Nanobody variants against a DUF1883 domain-containing protein from Myxococcota

Starting nanobody: QVQLQESGGGLVQAGGSLRLSCAVSGITSSDYVMYWYRQAPGKQRELVAIIFTNGATDYADSAKGRFTISRDNTKNTVYLQMDNLKPEDTAVYYCNALFGGEDYWGQGTQVTVSS

Target: MSDSVFKIECGPLSSVVVEMIGSAANVLVVDWNNLQNYRRGGTVRHLGGFYKQSPAVFRPGAGDWYVIVNSTGRTRASVSVRG

This is the structural model for those sequences.
Amino acid sequence: MSDSVFKIECGPLSSVVVEMIGSAANVLVVDWNNLQNYRRGGTVRHLGGFYKQSPAVFRPGAGDWYVIVNSTGRTRASVSVRG
Amino acid sequence: QVQLQESGGGLVQAGGSLRLSCAVSGITSSDYVMYWYRQAPGKQRELVAIIFTNGATDYADSAKGRFTISRDNTKNTVYLQMDNLKPEDTAVYYCNALFGGEDYWGQGTQVTVSS
């Protein structure tokens, strides 16, 4: 069981690359407000979803972003920003 | 049986400092997300600081520049260093960890700042 949250900063053309080893996982990319909604169990507006294969790649636009990796099994994740 | 235990609270004069500790047991990794919250009497619990899986941090506006969250992996303990304390910082402070899709809370530690 793992539940990880990564804070990253993107430019307007950045890609967010999430690499995972182990079990399939939910990978969500959210802004600050939606991170709070995730915490309190509210409606979460996000990029991403459930991934069985790596990598998951996102282009969320400029700003601070939060990547949530949630798995019922063991998943090791790394998050990088390219471009 | 994840357990969080806060310590380090107490009475301090305005302008002083305190370091709160949150000792964690029942989690063997050190990459869990840790939050510090506080609750003053009659007010809603409010976020103070976060340390994320990758070690990045965020702070509430009221804490920026005065409070620092950090993690000591060798002790499995998360700290909140509070400097330049003000009477409005008086509250019960709680640590909160997100692990395995569940929130875990400590019992809280009282911080009282006298003018």
């Amino acid at each position: 069981m793992s539940d990880s949250v990564f804070k990253i900063e993107c430019g307007p053309l950045s890609s967010v690359v999430v690499e995972m080893i182990g079990s399939a996982a939910n990978v969500l990319v959210v802004d600050w407000n939606n991170l709070q909604n995730y915490r309190r169990g509210g409606t979460v507006r996000h990029l991403g979803g459930f991934y069985k294969q790596s990598p998951a790649v996102f282009r969320p636009g400029a700003g601070d972003w939060y990547v949530i990796v949630n798995s019922t099994g063991r998943t090791r994740a790394s998050v990088s920003v390219r471009g | 049986q994840v357990q969080l235990q806060e310590s380090g609270g107490g009475l301090v004069q305005a302008g002083g400092s305190l370091r709160l500790s949150c000792a964690v047991s029942g989690i063997t990794s050190s990459d869990y997300v840790m939050y510090w919250y506080r609750q003053a009497p009659g007010k809603q619990r409010e976020l103070v600081a976060i340390i994320f899986t990758n070690g990045a941090t965020d702070y509430a506006d009221s804490a920026k520049g005065r409070f620092t969250i950090s993690r000591d992996n060798t002790k499995n303990t998360v700290y909140l260093q509070m400097d330049n304390l003000k009477p409005e910082d008086t509250a019960v402070y709680y640590c909160n960890a997100l692990f395995g899709g569940e929130d875990y809370w400590g019992q809280g530690t009282q911080v009282t700042v006298s003018s």

The starting design, a 115-residue VHH, meets two parts of the target. Its CDR2 lies along the strand running from target Ser4 to Lys7, while its Leu47, Ile50 and Asp58 gather around Trp32 on a target helix. Target Arg39, also helical, is met by binder Tyr35, Tyr37, Asn96 and Asp103. Numbering is sequential along each chain and follows no antibody scheme. All structures and outcomes here are computed, and none comes from an assay.

Variant 1. p.Phe52Arg replaces a CDR2 ring that rests against target Val5, Lys7, Leu35 and Tyr66. Predicted affinity decreases. The complex can no longer be modelled reliably, probably because arginine fills this largely nonpolar site poorly and brings a positive charge near Lys7.

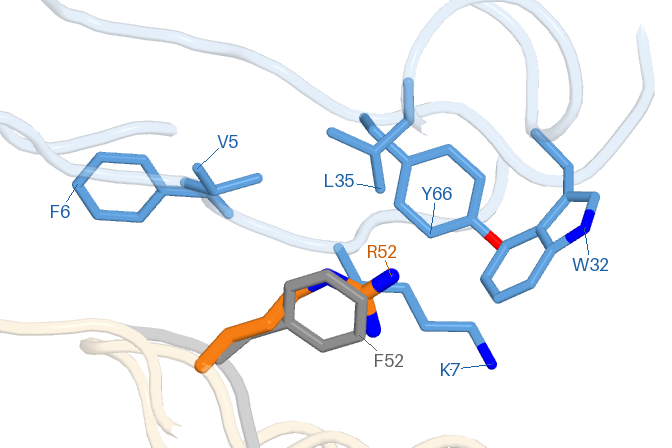
p.Phe52Arg overlaid on the earlier pose near target Val5, Lys7, Leu35 and Tyr66, with the old side chain gray, the new one orange and target residues blue. Here and below, any dashes link polar atoms that lie close in one sampled model; the text counts only contacts that most of the models share.

Variant 2. p.Asn54Tyr/p.Asp58Trp enlarges two CDR2 residues. Asn54 touches target Phe6 and hydrogen-bonds to the Lys7 backbone; Asp58 forms a salt bridge with Lys7, hydrogen-bonds to Tyr66 and touches Trp32. The pair underperforms in silico, and its placement is uncertain. Crowding is plausible, but neither replacement can be singled out.

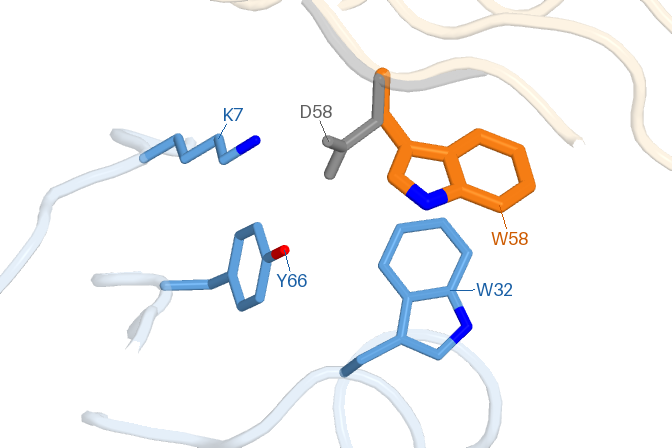
p.Asp58Trp overlaid on the earlier pose, with target Lys7, Trp32 and Tyr66.

Variant 3. p.Asn96Arg alters a CDR3 residue that hydrogen-bonds to target Arg39. The replacement is computed to be unfavorable. No dependable pose emerges, perhaps because a hydrogen-bond partner for Arg39 becomes a long side chain of the same charge.

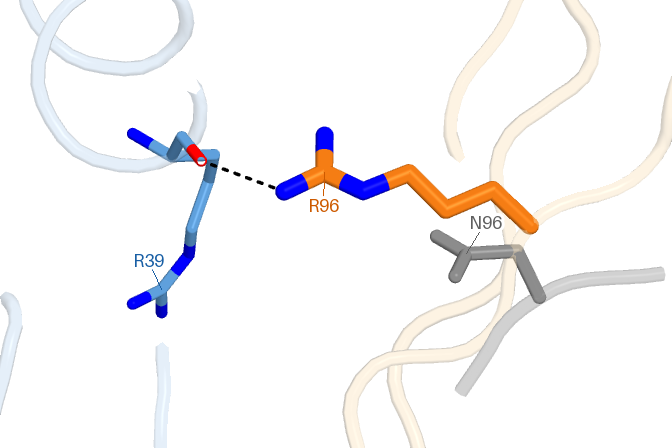
p.Asn96Arg beside target Arg39.

Variant 4. p.Phe99Arg changes a CDR3 residue with no consistent target contact. Predicted affinity falls, and the binding mode becomes uncertain. The contacts do not explain this, though the ring might help shape the loop.

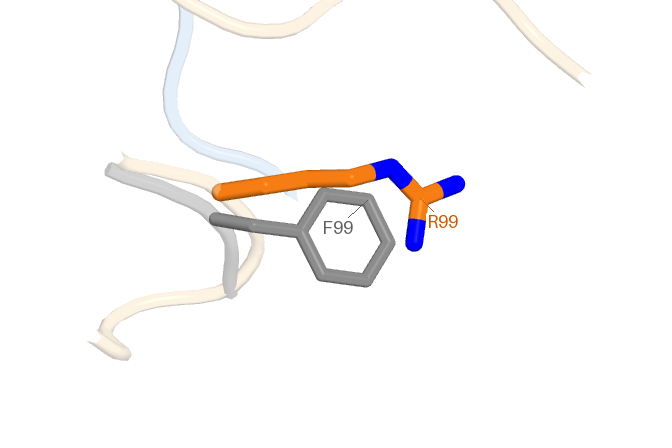
p.Phe99Arg, with no target residue close enough to draw.

Variant 5. p.Ala56Leu enlarges a CDR2 side chain lying against target Lys7. Predicted affinity is essentially unchanged, so the starting design stays. Leucine still touches Lys7, but the nanobody shifts. Its framework gains contacts with target Gln36 and Arg40, while some packing on Val5, Leu35 and Arg39 is lost, and these changes may cancel.

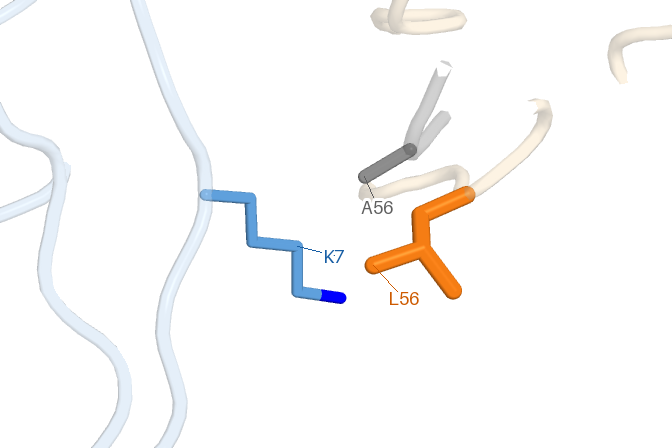
p.Ala56Leu beside target Lys7.

Variant 6. p.Tyr35Arg replaces the CDR1 ring that lies against target Arg39. This variant underperforms the starting design in silico and cannot be placed with confidence. An aromatic face suits arginine's flat, charged end, whereas a second arginine would be expected to repel it.

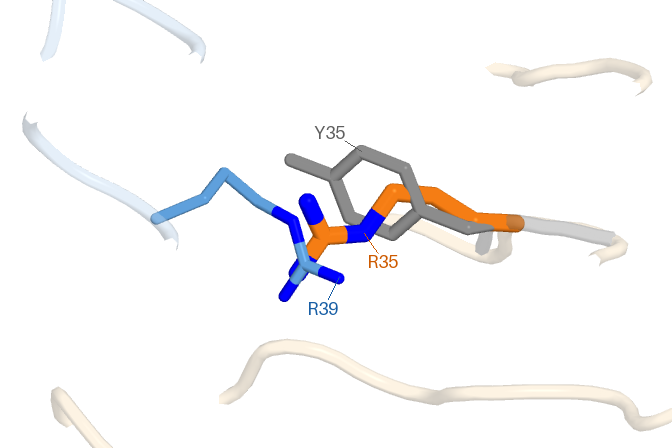
p.Tyr35Arg overlaid on the earlier pose, with target Arg39.

Variant 7. p.Tyr59Phe/p.Asp103Asn removes a hydroxyl from CDR2 Tyr59, which has no lasting target contact, and the charge from CDR3 Asp103, which forms a salt bridge with target Arg39. Predicted affinity increases, and both replacements enter the best design so far. Phe59 stays off the target, Asn103 only grazes Arg39, and binder Tyr35 gains a hydrogen bond to that arginine. The salt bridge appears dispensable, although neither replacement can be credited alone.

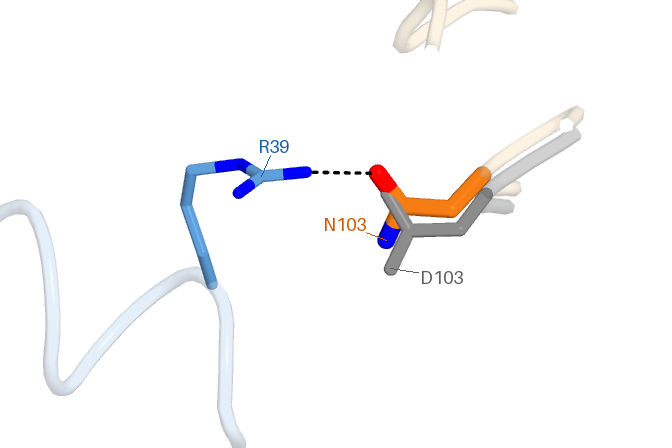
p.Asp103Asn beside target Arg39.

Variant 8. p.Phe52Ser puts a small polar residue in place of the ring contacting target Val5, Lys7, Leu35 and Tyr66. Predicted affinity drops sharply, with no reliable pose. As both serine and arginine do worse here, the site probably needs a large hydrophobic surface bridging strand and helix.

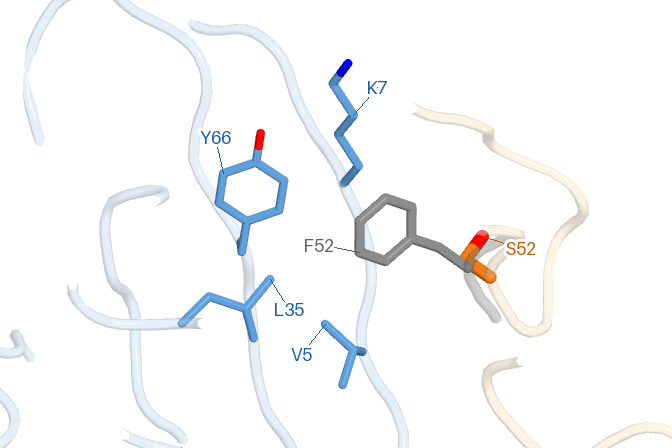
p.Phe52Ser overlaid on the earlier pose, with target Val5, Lys7, Leu35 and Tyr66.

Variant 9. p.Thr53Ser/p.Asn103Asp trims CDR2 Thr53, which touches target Ser4 and Phe6 and hydrogen-bonds to the Val5 backbone, and restores the charge at binder position 103, which lightly brushes Arg39. The combination is computed to be unfavorable. The salt bridge returns, but Ser53 holds no stable contact. The nanobody shifts toward target Gln36 and Arg40, and binder Tyr37 loses its hydrogen bond to Arg39. Either replacement could contribute.

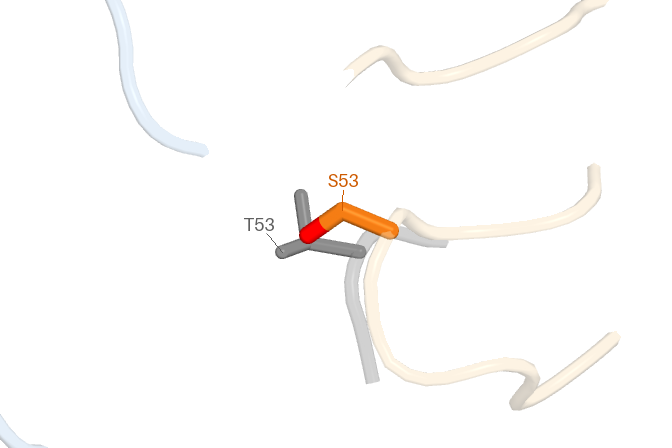
p.Thr53Ser with the old binder overlaid on the new pose, and no target residue close enough to draw.

Variant 10. p.Thr53Ser now stands alone, removing a methyl group from the residue that meets target Ser4, Val5 and Phe6. It underperforms the best design so far in silico. Ser53 again leaves the strand, and a similar shift costs packing on Val5 and Leu35. Since serine keeps the hydroxyl, threonine's branched shape seems to be what steadies this contact.

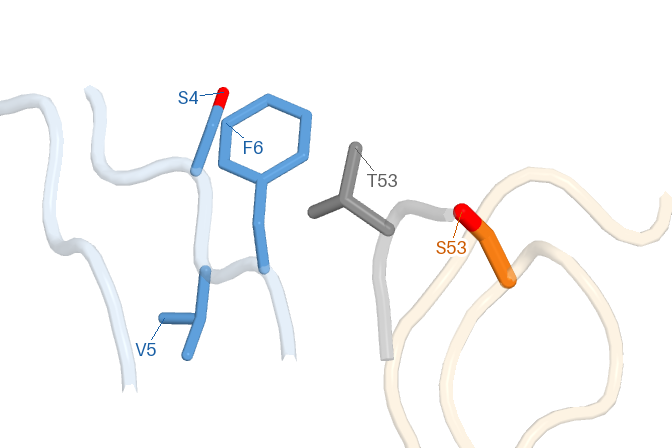
p.Thr53Ser with target Ser4, Val5 and Phe6.

Variant 11. p.Asp58Asn/p.Gly100Asn neutralizes the binder aspartate that meets target Lys7, Trp32 and Tyr66, and adds a side chain to a CDR3 glycine that skims target Met1. The result is computed to be strongly unfavorable, and the pose is unresolved. Asn58 might fit less well, or Asn100 might strain the loop; the pair cannot separate these explanations.

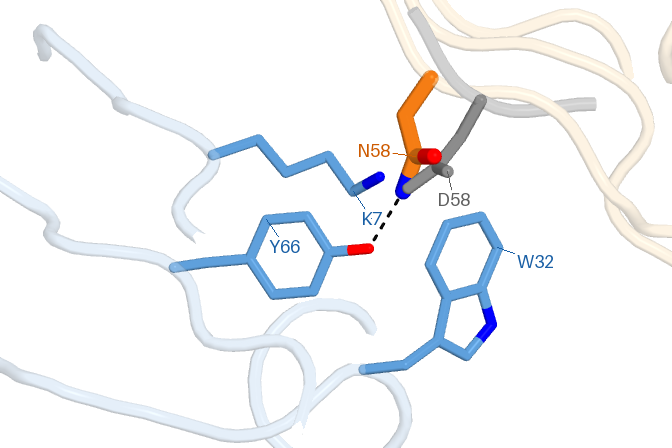
p.Asp58Asn with target Lys7, Trp32 and Tyr66.

Variant 12. p.Thr53Tyr/p.Asn96Tyr introduces rings at the binder threonine beside target Val5 and the asparagine bonded to target Arg39. Predicted affinity decreases steeply, leaving no trustworthy arrangement. Both compact polar residues become bulky, so either site could be overcrowded.

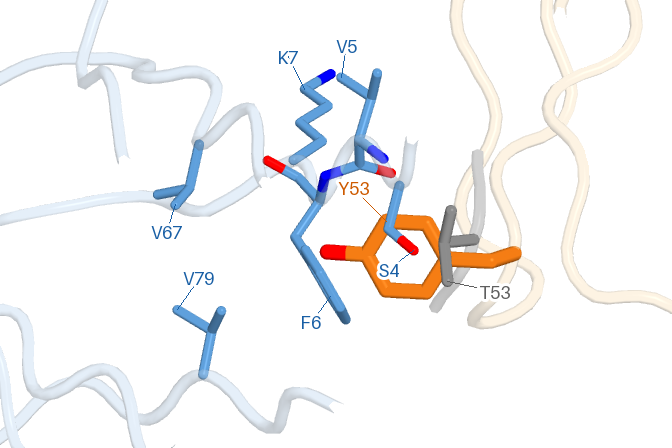
p.Thr53Tyr overlaid on the earlier pose, with target Ser4, Val5, Phe6, Lys7, Val67 and Val79.

Variant 13. p.Thr53Tyr by itself changes the residue lying along target Ser4, Val5 and Phe6. It underperforms by a wide margin in silico, again without a credible pose. This replacement alone is enough for a large loss, so the effect of Tyr96 remains unknown. In this arrangement, tyrosine is probably too large for a spot that serine underfills.

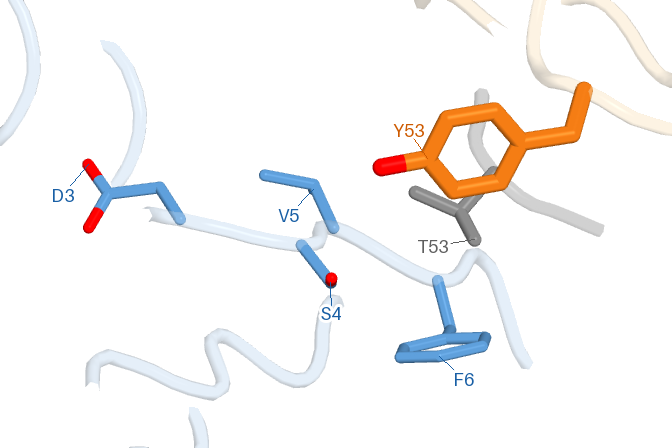
p.Thr53Tyr with target Asp3, Ser4, Val5 and Phe6.

Variant 14. p.Ile50Gly removes a CDR2 side chain that sits against target Trp32. Predicted affinity falls heavily, and the nanobody has no well-defined position. Glycine likely leaves a gap where isoleucine covers the tryptophan ring.

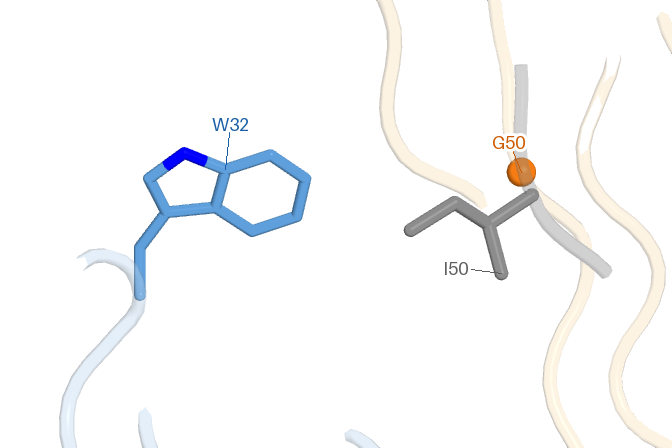
p.Ile50Gly beside target Trp32.

Variant 15. p.Tyr35Phe removes the hydroxyl from the binder ring that both touches and hydrogen-bonds to target Arg39. The variant outperforms in silico and becomes the best design so far. Phe35 keeps the packing while the nanobody shifts: the backbones of its Arg45 and Leu47 hydrogen-bond to target Arg40 and Gln36, and some contacts with Ser4, Val5 and Leu35 lapse. The ring appears to matter more than the hydroxyl. Similar shifts accompany variants 5, 9 and 10, so movement alone does not explain the gain.

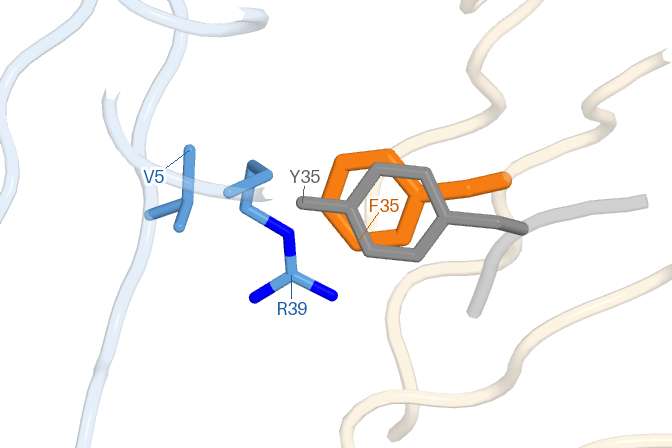
p.Tyr35Phe with target Val5 and Arg39.

Variant 16. p.Asp58Leu replaces the binder aspartate that touches target Trp32, forms a salt bridge with Lys7 and hydrogen-bonds to Tyr66. In the current pose it also lies near the like-charged target Asp64. The replacement is computed to be highly unfavorable, and no convincing complex forms. A branched hydrophobic side chain may be hard to fit among these closely set, partly polar groups.

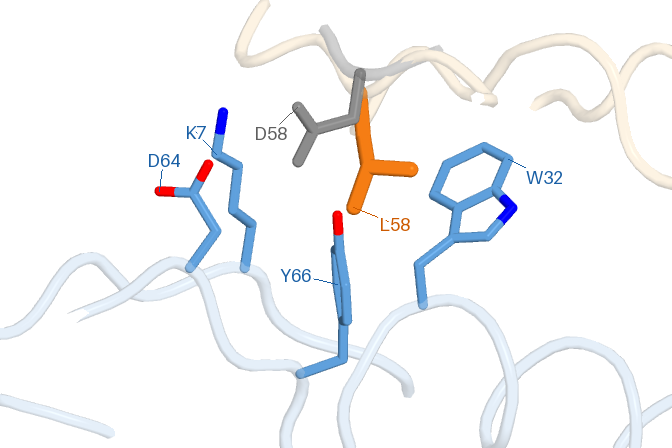
p.Asp58Leu overlaid on the earlier pose, with target Lys7, Trp32, Asp64 and Tyr66.

Variant 17. p.Asp58Gly removes that same side chain, which sits among target Lys7, Trp32, Asp64 and Tyr66. Predicted affinity increases, and the replacement is kept. Gly58 makes only marginal contact, while binder Ala56 now rests on Lys7 and Gln44 on Arg40. Glycine may relieve both crowding and repulsion from Asp64. Removing the charge is evidently not enough, since leucine does that too; the extra room probably matters.

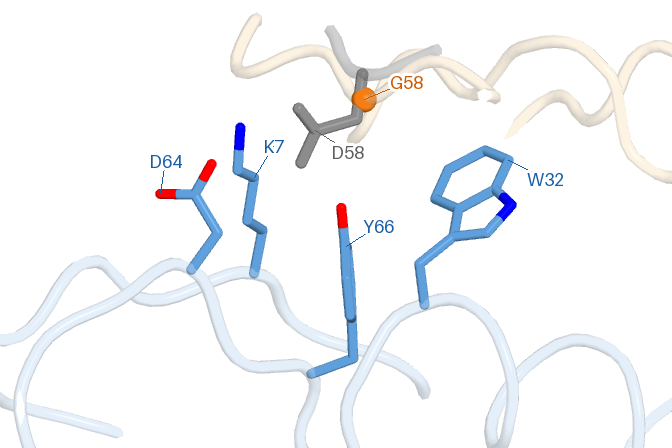
p.Asp58Gly with target Lys7, Trp32, Asp64 and Tyr66.

The best design overall is variant 17, carrying p.Tyr35Phe/p.Asp58Gly/p.Tyr59Phe/p.Asp103Asn. It far outperforms the starting design in silico, and its interface is modelled with confidence.

Final nanobody: QVQLQESGGGLVQAGGSLRLSCAVSGITSSDYVMFWYRQAPGKQRELVAIIFTNGATGFADSAKGRFTISRDNTKNTVYLQMDNLKPEDTAVYYCNALFGGENYWGQGTQVTVSS

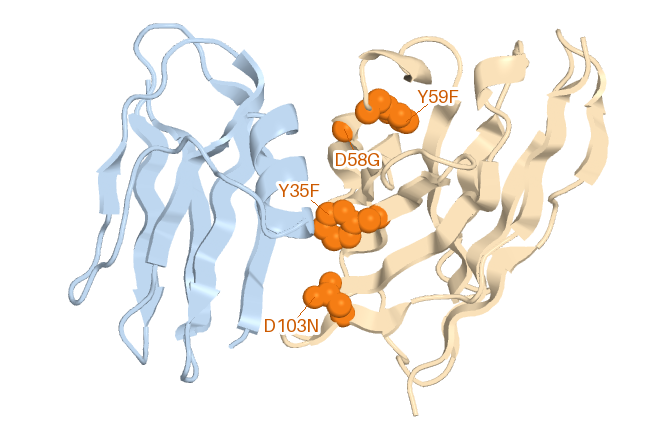
The whole final complex, with the target pale blue, the binder pale orange and side chains that differ from the start as orange spheres.

For this target, the predictions favor hydrophobic cover of the strand and helix: binder Phe52 against target Val5, Phe6, Lys7 and Tyr66, and binder Ile50 against Trp32. Binder Leu47, Ala60 and Leu98 extend this cover, though none is varied here. Around target Arg39, they favor an aromatic ring at binder position 35, preferably phenylalanine, and neutral hydrogen-bond partners, supplied in the final model by Tyr37, Asn96 and Asn103. Further hydrogen bonds join the binder framework to target Gln36 and Arg40, and the binder Thr57 backbone to Lys7.

Glycine is the preferred residue among those tried at binder position 58, and neither starting salt bridge appears necessary. Threonine is preferred at 53, although that comparison predates the final pose, in which it has no steady contact. The predictions argue against arginine at binder positions 35, 52, 96 and 99, against stripping hydrophobic bulk from 50 or 52, and against adding bulk at 53 or 58.